# Nanobody side chains against N-acyltransferase YncA

The target is N-acyltransferase YncA from Planctomycetia: MKIRPACVDDASEIAEIYNHYVSAGGSTFDTIRWTESVVRRWIPPKPPGGWYVAVDDDATVIGWTTLRPISQREGFRHTCESAIYLLPAAQGRGIADPLQNAIFDHCRRHGVHHVMARIIADNQRSVAFHQRHGFETVGIQKEVGYLNKRWVDLVVMQLLVDIPIDD

The starting nanobody, numbered sequentially along its chain: QVQLVESGGGLVQAGGSLRLSCAASGSIIRILKKGWYRQAPGKQRELVATIVSEDIIYYADSVKGRFTISRDNAKNTVYLQMNSLKPEDTAVYYCRHRLRLSSGSGYYWGQGTQVTVSS

Folding the sequences together gives this model.
Amino acid sequence: MKIRPACVDDASEIAEIYNHYVSAGGSTFDTIRWTESVVRRWIPPKPPGGWYVAVDDDATVIGWTTLRPISQREGFRHTCESAIYLLPAAQGRGIADPLQNAIFDHCRRHGVHHVMARIIADNQRSVAFHQRHGFETVGIQKEVGYLNKRWVDLVVMQLLVDIPIDD
Amino acid sequence: QVQLVESGGGLVQAGGSLRLSCAASGSIIRILKKGWYRQAPGKQRELVATIVSEDIIYYADSVKGRFTISRDNAKNTVYLQMNSLKPEDTAVYYCRHRLRLSSGSGYYWGQGTQVTVSS
Repeated sequence: MKIRPACVDDASEIAEIYNHYVSAGGSTFDTIRWTESVVRRWIPPKPPGGWYVAVDDDATVIGWTTLRPISQREGFRHTCESAIYLLPAAQGRGIADPLQNAIFDHCRRHGVHHVMARIIADNQRSVAFHQRHGFETVGIQKEVGYLNKRWVDLVVMQLLVDIPIDD
Repeated sequence: QVQLVESGGGLVQAGGSLRLSCAASGSIIRILKKGWYRQAPGKQRELVATIVSEDIIYYADSVKGRFTISRDNAKNTVYLQMNSLKPEDTAVYYCRHRLRLSSGSGYYWGQGTQVTVSS
């Protein structure tokens, strides 16, 4: 298993993984499936953004992670949101850890100090995963989403990354 | 339907060379990822080389510097140039591509071609 930056020809596998969660519900607020053509346009992301894939021994994409700026406003230039998704069969095998570490290394290289994660409250596996990586809960946005005819709460989590001092 | 066909295998003496071809045919919108795999007698199938994107290529450590993967997009054909062959390279060689079809994207295997390297 190896971690590398995403390439445009990963787009169909990236979409396939995400679309599993769109169809299953409970892990994303998107209700419309991603297409390969749309995902291809997002790769490579512009810095400070990042996109990384985990590949198995057959070079098949089994998980991915992103880092996206939260705003174009200059004062937020050091703040990004992370997301991580695995093939269901890859869950619980420690594959998410090296993906998350690649995001932290990316943050150090590109000056990202604040990383946030927004997690559907029922997704306790993701909450626990982020806690294990040092994220802390900022709060809960009650009924901020509407999915499957139900109001859905969102947990907001954060982590501060020590970035190199610009002398 | 969609078909991947390997050719170019055969018997060769150690130190020799072979060039394998994998021709893709059928209603293919795009060939996304390209790869060569091999299975030696009594062994599990292993990755030999892959083109992940236009300029991103990976090789197994056992073949680095001896094998080269390449492609001819006009012919929908992927090649494996195998130089300095060793008896350990004896295997059935398979191509495996990720293809985009009108029905969706997926991985497809060829039927394989035998490569035998004699000492």

All structures here are modeled, so every effect on binding is a prediction rather than a measurement.

## The CDR2 edge

What do p.Thr50Val and p.Glu54Asp, both in the binder's CDR2, do to the starting design? Predicted affinity rises. Val50, like the threonine, only grazes target Ala59, while the shorter Asp54 gives up a faint contact with target Asp9. Binder Leu47 newly packs against target Asp58. Separating two acids may help, but neither replacement is tested alone. This candidate becomes the template, the best design so far, on which further replacements are made.

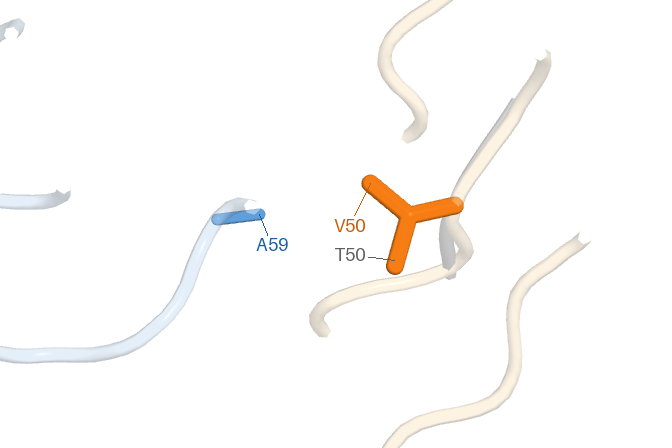
The p.Thr50Val site beside target Ala59, with the old side chain gray, the new one orange and target residues blue. Throughout, dashed lines are the polar contacts of just the one model drawn; the text goes by what most predictions agree on, which may be fewer bonds.

## CDR3 and its surroundings

How does the template respond to p.Arg98Leu with p.Arg100Leu in CDR3? The predicted effect is strongly negative. Binder Arg98 hydrogen-bonds to target Ser12, packs against Glu13 and forms a salt bridge with Glu16, while binder Arg100 pairs with target Glu36. All these partners lie in helices. Leucine offers neither charge nor side-chain hydrogen bonds, which may explain why the candidate cannot be placed reliably.

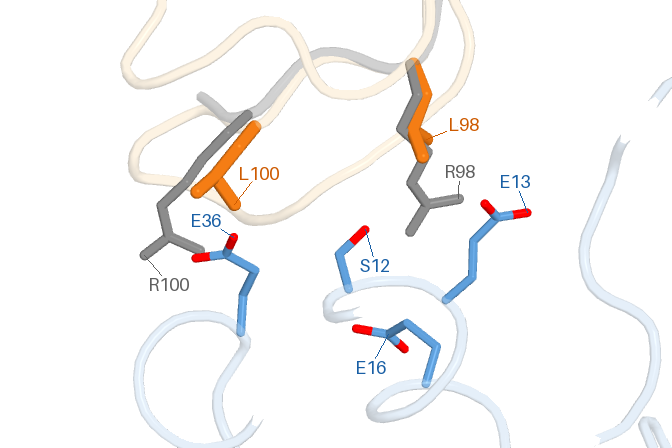
Replacements p.Arg98Leu and p.Arg100Leu with target Ser12, Glu13, Glu16 and Glu36.

What follows from p.Arg96Tyr and p.Tyr107Trp, also in CDR3? The candidate is predicted to bind far more weakly. In the template, Arg96 hydrogen-bonds to target Thr60 and the backbone of Asp58, and Tyr107 hydrogen-bonds to and rests against target Glu13. The new rings may disturb either arrangement, but the modeled complex is too uncertain to say which.

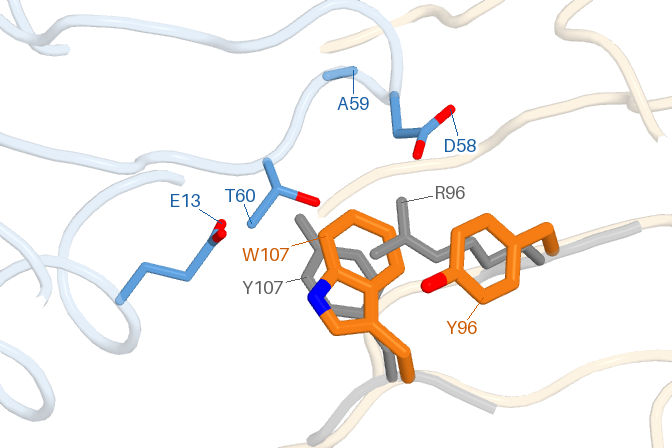
Replacements p.Arg96Tyr and p.Tyr107Trp with target Glu13, Asp58, Ala59 and Thr60.

What happens with the charge reversal p.Arg98Glu? Predicted affinity falls sharply, and no dependable binding geometry emerges. An acid now occupies the binder position that faces target Glu13 and Glu16, so repulsion probably takes the place of attraction.

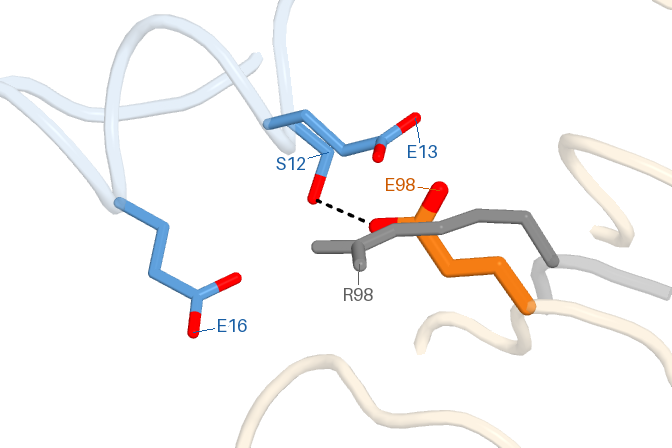
Replacement p.Arg98Glu with target Ser12, Glu13 and Glu16.

How does p.Val50Ile in CDR2 fare together with p.Arg100Pro in CDR3? The predicted effect is heavily negative, with the binder's placement left unclear. Isoleucine adds bulk where Val50 just reaches target Ala59. Proline cannot keep Arg100's salt bridge to target Glu36, and it constrains the loop's backbone. Either change could be responsible.

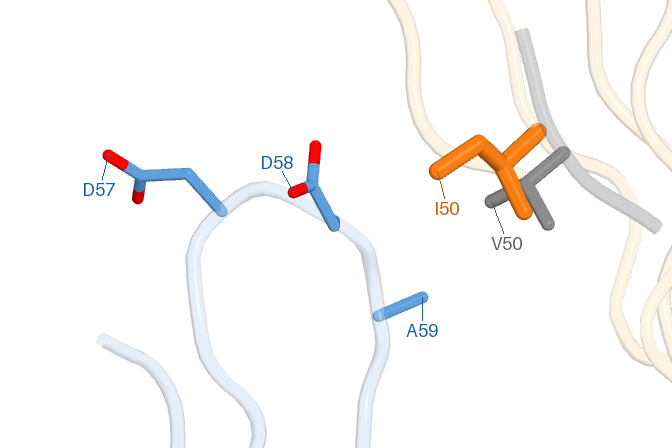
Replacement p.Val50Ile with target Asp57, Asp58 and Ala59.

What is the effect of p.Arg98His? Binding is predicted to be much weaker, and the model settles on no reliable arrangement. Histidine is shorter than arginine and mostly uncharged at neutral pH, so it is unlikely to sustain the salt bridge to target Glu16.

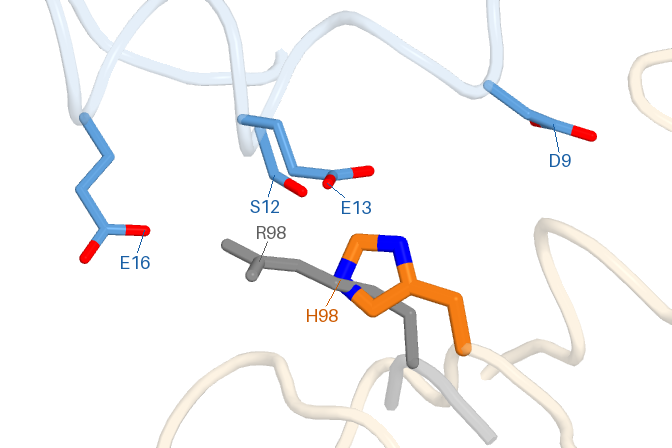
Replacement p.Arg98His with target Asp9, Ser12, Glu13 and Glu16.

What comes of combining p.Arg30Glu in CDR1 with p.Arg98Tyr? Predicted affinity falls. Binder Arg30 sits near the like charge of target Arg40, but Glu30 finds no lasting partner. Tyr98 hydrogen-bonds to target Ser12 and Glu16 and packs against Ser12 and Glu13, yet cannot form a salt bridge. Binder Arg100 also loses its packing on target Glu36 and now lies near Arg40. The lost salt bridge is a plausible cause, though the two replacements cannot be separated.

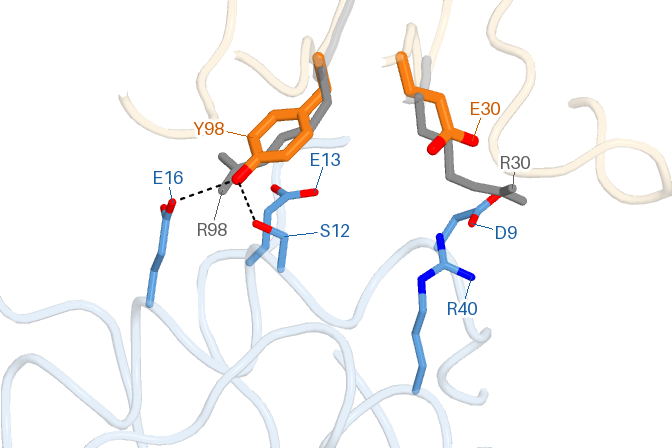
Replacements p.Arg30Glu and p.Arg98Tyr with target Ser12, Glu13, Glu16 and Arg40.

And p.Arg98Trp on its own? This candidate is predicted to bind more weakly. Trp98 keeps a hydrogen bond to target Ser12 and lies across Ser12, Glu13 and Glu16. A large ring apparently preserves the docking without making up for arginine's charge.

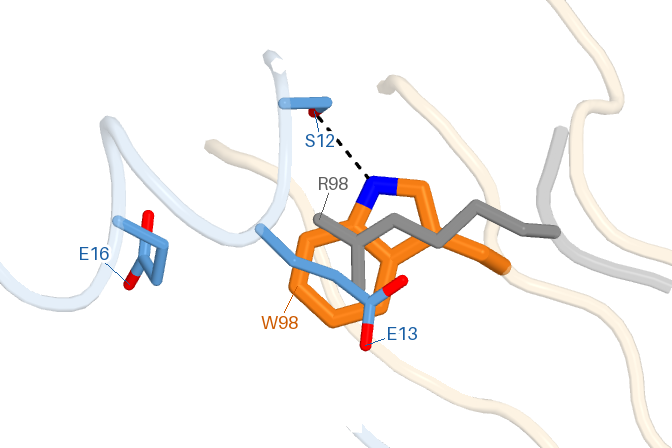
Replacement p.Arg98Trp with target Ser12, Glu13 and Glu16.

How does p.Arg96Asn affect the template? Predicted affinity drops steeply, and the docking becomes uncertain. Asparagine can donate hydrogen bonds, but it is neutral and probably too short to reach target Thr60 and the Asp58 backbone as the binder's arginine does.

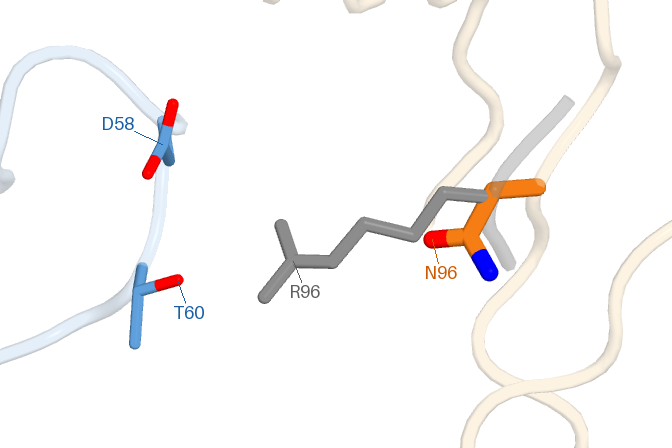
Replacement p.Arg96Asn with target Asp58 and Thr60.

Where does p.Arg98Gly lead? The predicted effect is strongly negative, with no trustworthy model of the complex. Glycine leaves no side chain to meet target Ser12, Glu13 or Glu16, and it may also loosen the binder's CDR3.

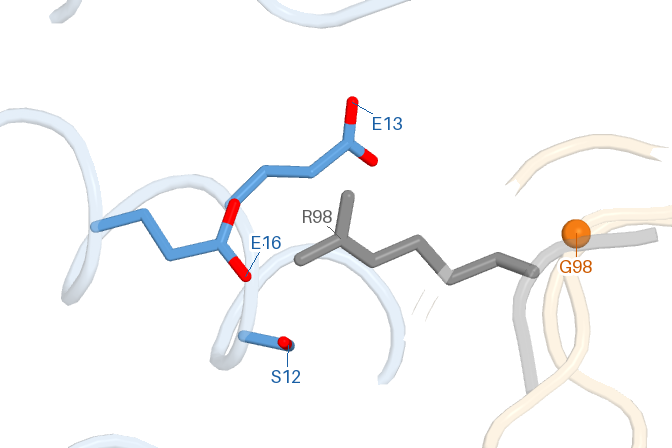
Replacement p.Arg98Gly with target Ser12, Glu13 and Glu16.

What does p.Tyr107His do in CDR3? The candidate is predicted to bind much more weakly, and its position on the target is unresolved. Histidine retains a polar ring but lacks the reach of tyrosine's hydroxyl. It probably cannot reproduce both the hydrogen bond and the packing with target Glu13.

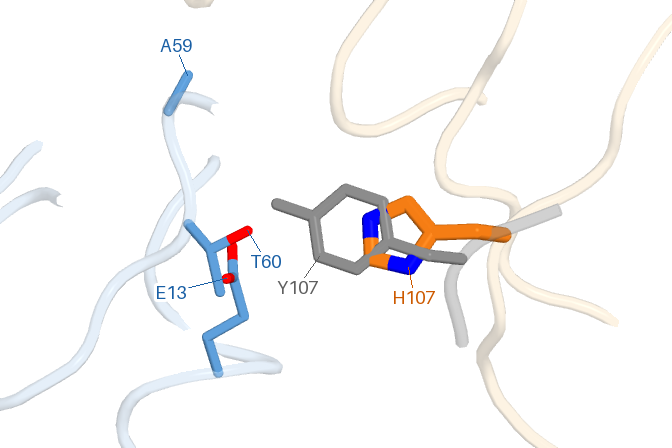
Replacement p.Tyr107His with target Glu13, Ala59 and Thr60.

## CDR1 and CDR2

What results from p.Ser53Arg in CDR2? Predicted affinity falls. Binder Ser53 lightly touches target Cys7 and Asp9, whereas Arg53 packs against both but forms no salt bridge with the aspartate. The added contact does not explain the decline, although confining a long, charged side chain without pairing it may be costly.

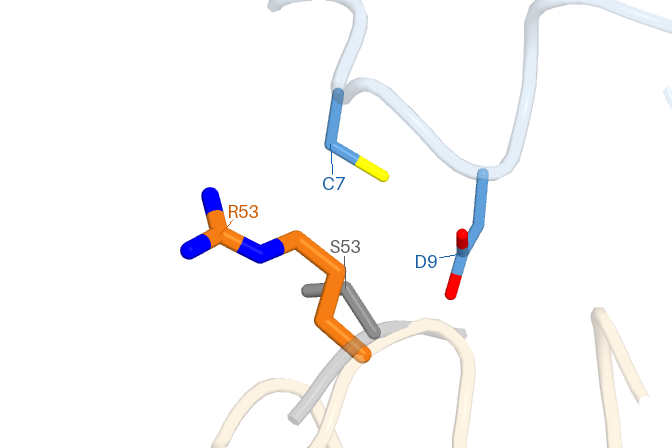
Replacement p.Ser53Arg with target Cys7 and Asp9.

How does the binder take p.Lys33Tyr in CDR1? The predicted effect is severely negative, and the candidate has no well-defined docking. Binder Lys33 packs against target Asp10 and forms salt bridges with Asp10 and Glu13, despite the like charge of target Arg4 nearby. A bulky, neutral ring cannot supply those pairings, which likely outweigh the repulsion.

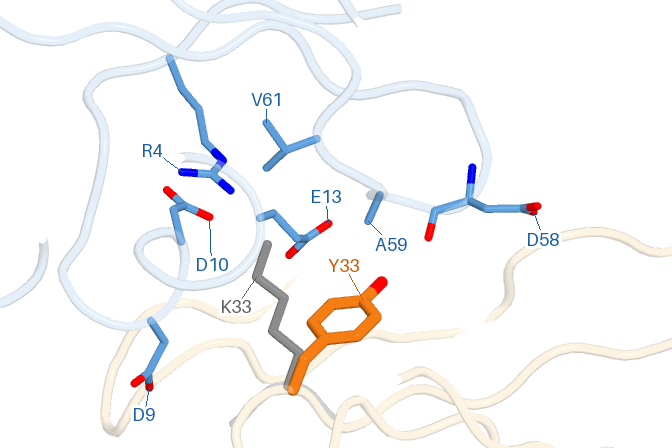
The p.Lys33Tyr variant laid onto the template's pose, with target Arg4, Asp10 and Glu13.

What about p.Ile56Phe in CDR2? Weaker binding is predicted. Binder Ile56 packs against target Cys7, and Phe56 keeps that contact while also reaching target Arg4 on a strand. Binder Leu32 gains packing on target Asp9. These contacts do not account for the loss, a reminder that touching more of the target need not mean fitting it better.

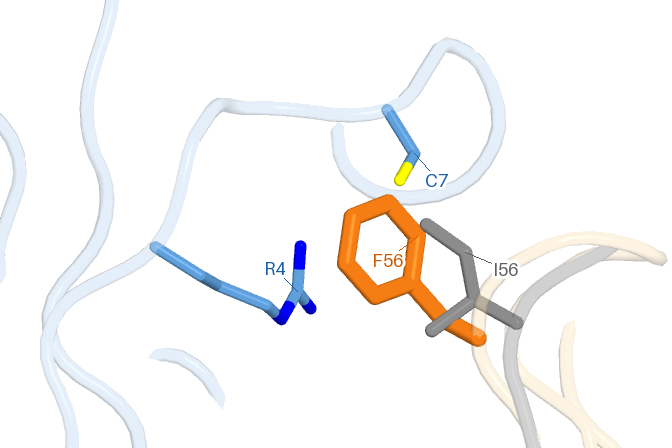
Replacement p.Ile56Phe with target Arg4 and Cys7.

What changes with p.Leu32Asn in CDR1? Predicted affinity rises sharply. Binder Leu32 packs against target Glu36, while Asn32 only brushes Asp9, Ser12 and Glu36. Elsewhere, binder Tyr58 gains packing on target Ala59, and binder Arg100 loses its packing on Glu36. A small polar amide may suit these acidic, polar surroundings better than a hydrophobic leucine, though no strong new contact at this position explains the gain. This candidate becomes the template.

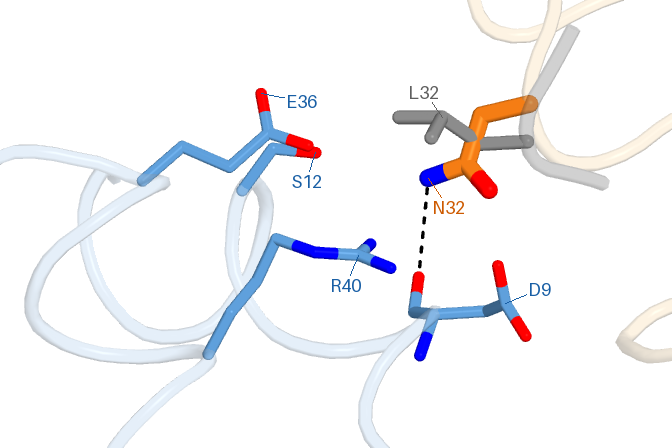
Replacement p.Leu32Asn with target Asp9, Ser12, Glu36 and Arg40.

## Binder positions 100 and 53

How does p.Arg100Leu behave on the template carrying Asn32? The predicted effect is negative. Arg100 now makes only glancing contact with target Glu36, and so does Leu100, so the contacts leave the decline unexplained. A hydrophobic side chain may simply be less comfortable beside a glutamate.

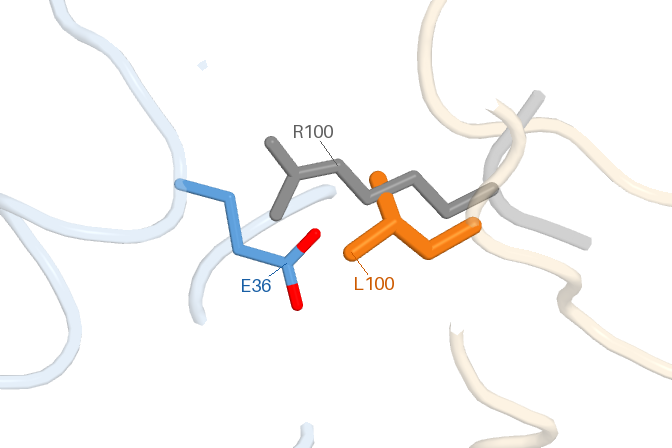
Replacement p.Arg100Leu with target Glu36.

What happens when p.Ser53Arg is paired with p.Arg100Lys? The candidate is predicted to bind far more weakly. Lys100 makes a salt bridge with target Glu36, which Arg100 merely skims. However, Arg53 packs against target Cys7 instead of Asp9, where Ser53 rests in this template, and binder Tyr58 loses its packing on target Ala59. Arg53 is a suspect, given its effect on the earlier template, but the lysine is never tested alone.

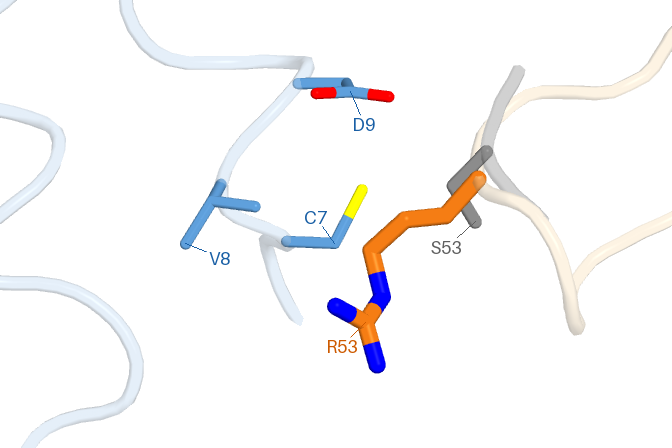
Replacement p.Ser53Arg with target Cys7, Val8 and Asp9.

## The interface as a whole

The best design overall carries p.Leu32Asn, p.Thr50Val and p.Glu54Asp. It is predicted to bind far more tightly than the starting nanobody, and its interface is modeled with confidence.

Its sequence is: QVQLVESGGGLVQAGGSLRLSCAASGSIIRINKKGWYRQAPGKQRELVAVIVSDDIIYYADSVKGRFTISRDNAKNTVYLQMNSLKPEDTAVYYCRHRLRLSSGSGYYWGQGTQVTVSS

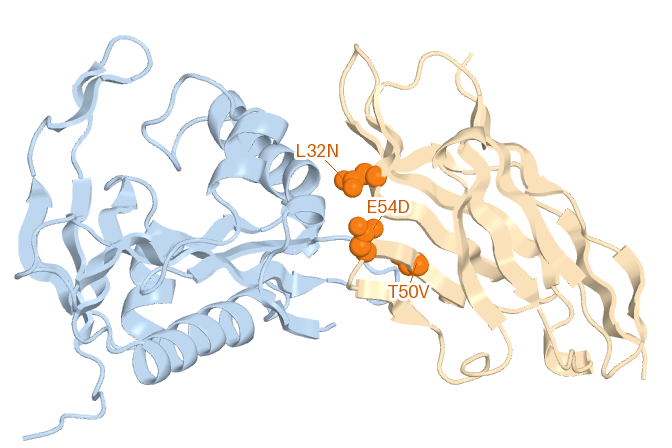
The final complex, with the target pale blue, the binder pale orange and side chains that differ from the start as orange spheres.

Against this largely acidic surface, the predictions favor long, positively charged side chains at specific binder positions. Lys33 pairs with target Asp10 and Glu13, Arg98 engages target Ser12, Glu13 and Glu16, and Arg96 hydrogen-bonds to target Thr60 and the Asp58 backbone. Binder Tyr107 adds a hydrogen bond and packing at target Glu13. Every candidate that alters one of these positions has lower predicted affinity.

Around that core, binder Tyr37 and Leu47 rest on target Asp58, binder Tyr58 meets target Arg4 and Ala59, and binder Arg30 forms a salt bridge with target Glu36. At the binder's edges, the models prefer polar asparagine at 32, small serine at 53, isoleucine at 56 and arginine at 100, with Val50 and Asp54 supported only as a pair. They disfavor neutral or acidic substitutes for the core's basic residues, leucine at 32 or 100, and extra bulk at 53 or 56, even when it adds contact.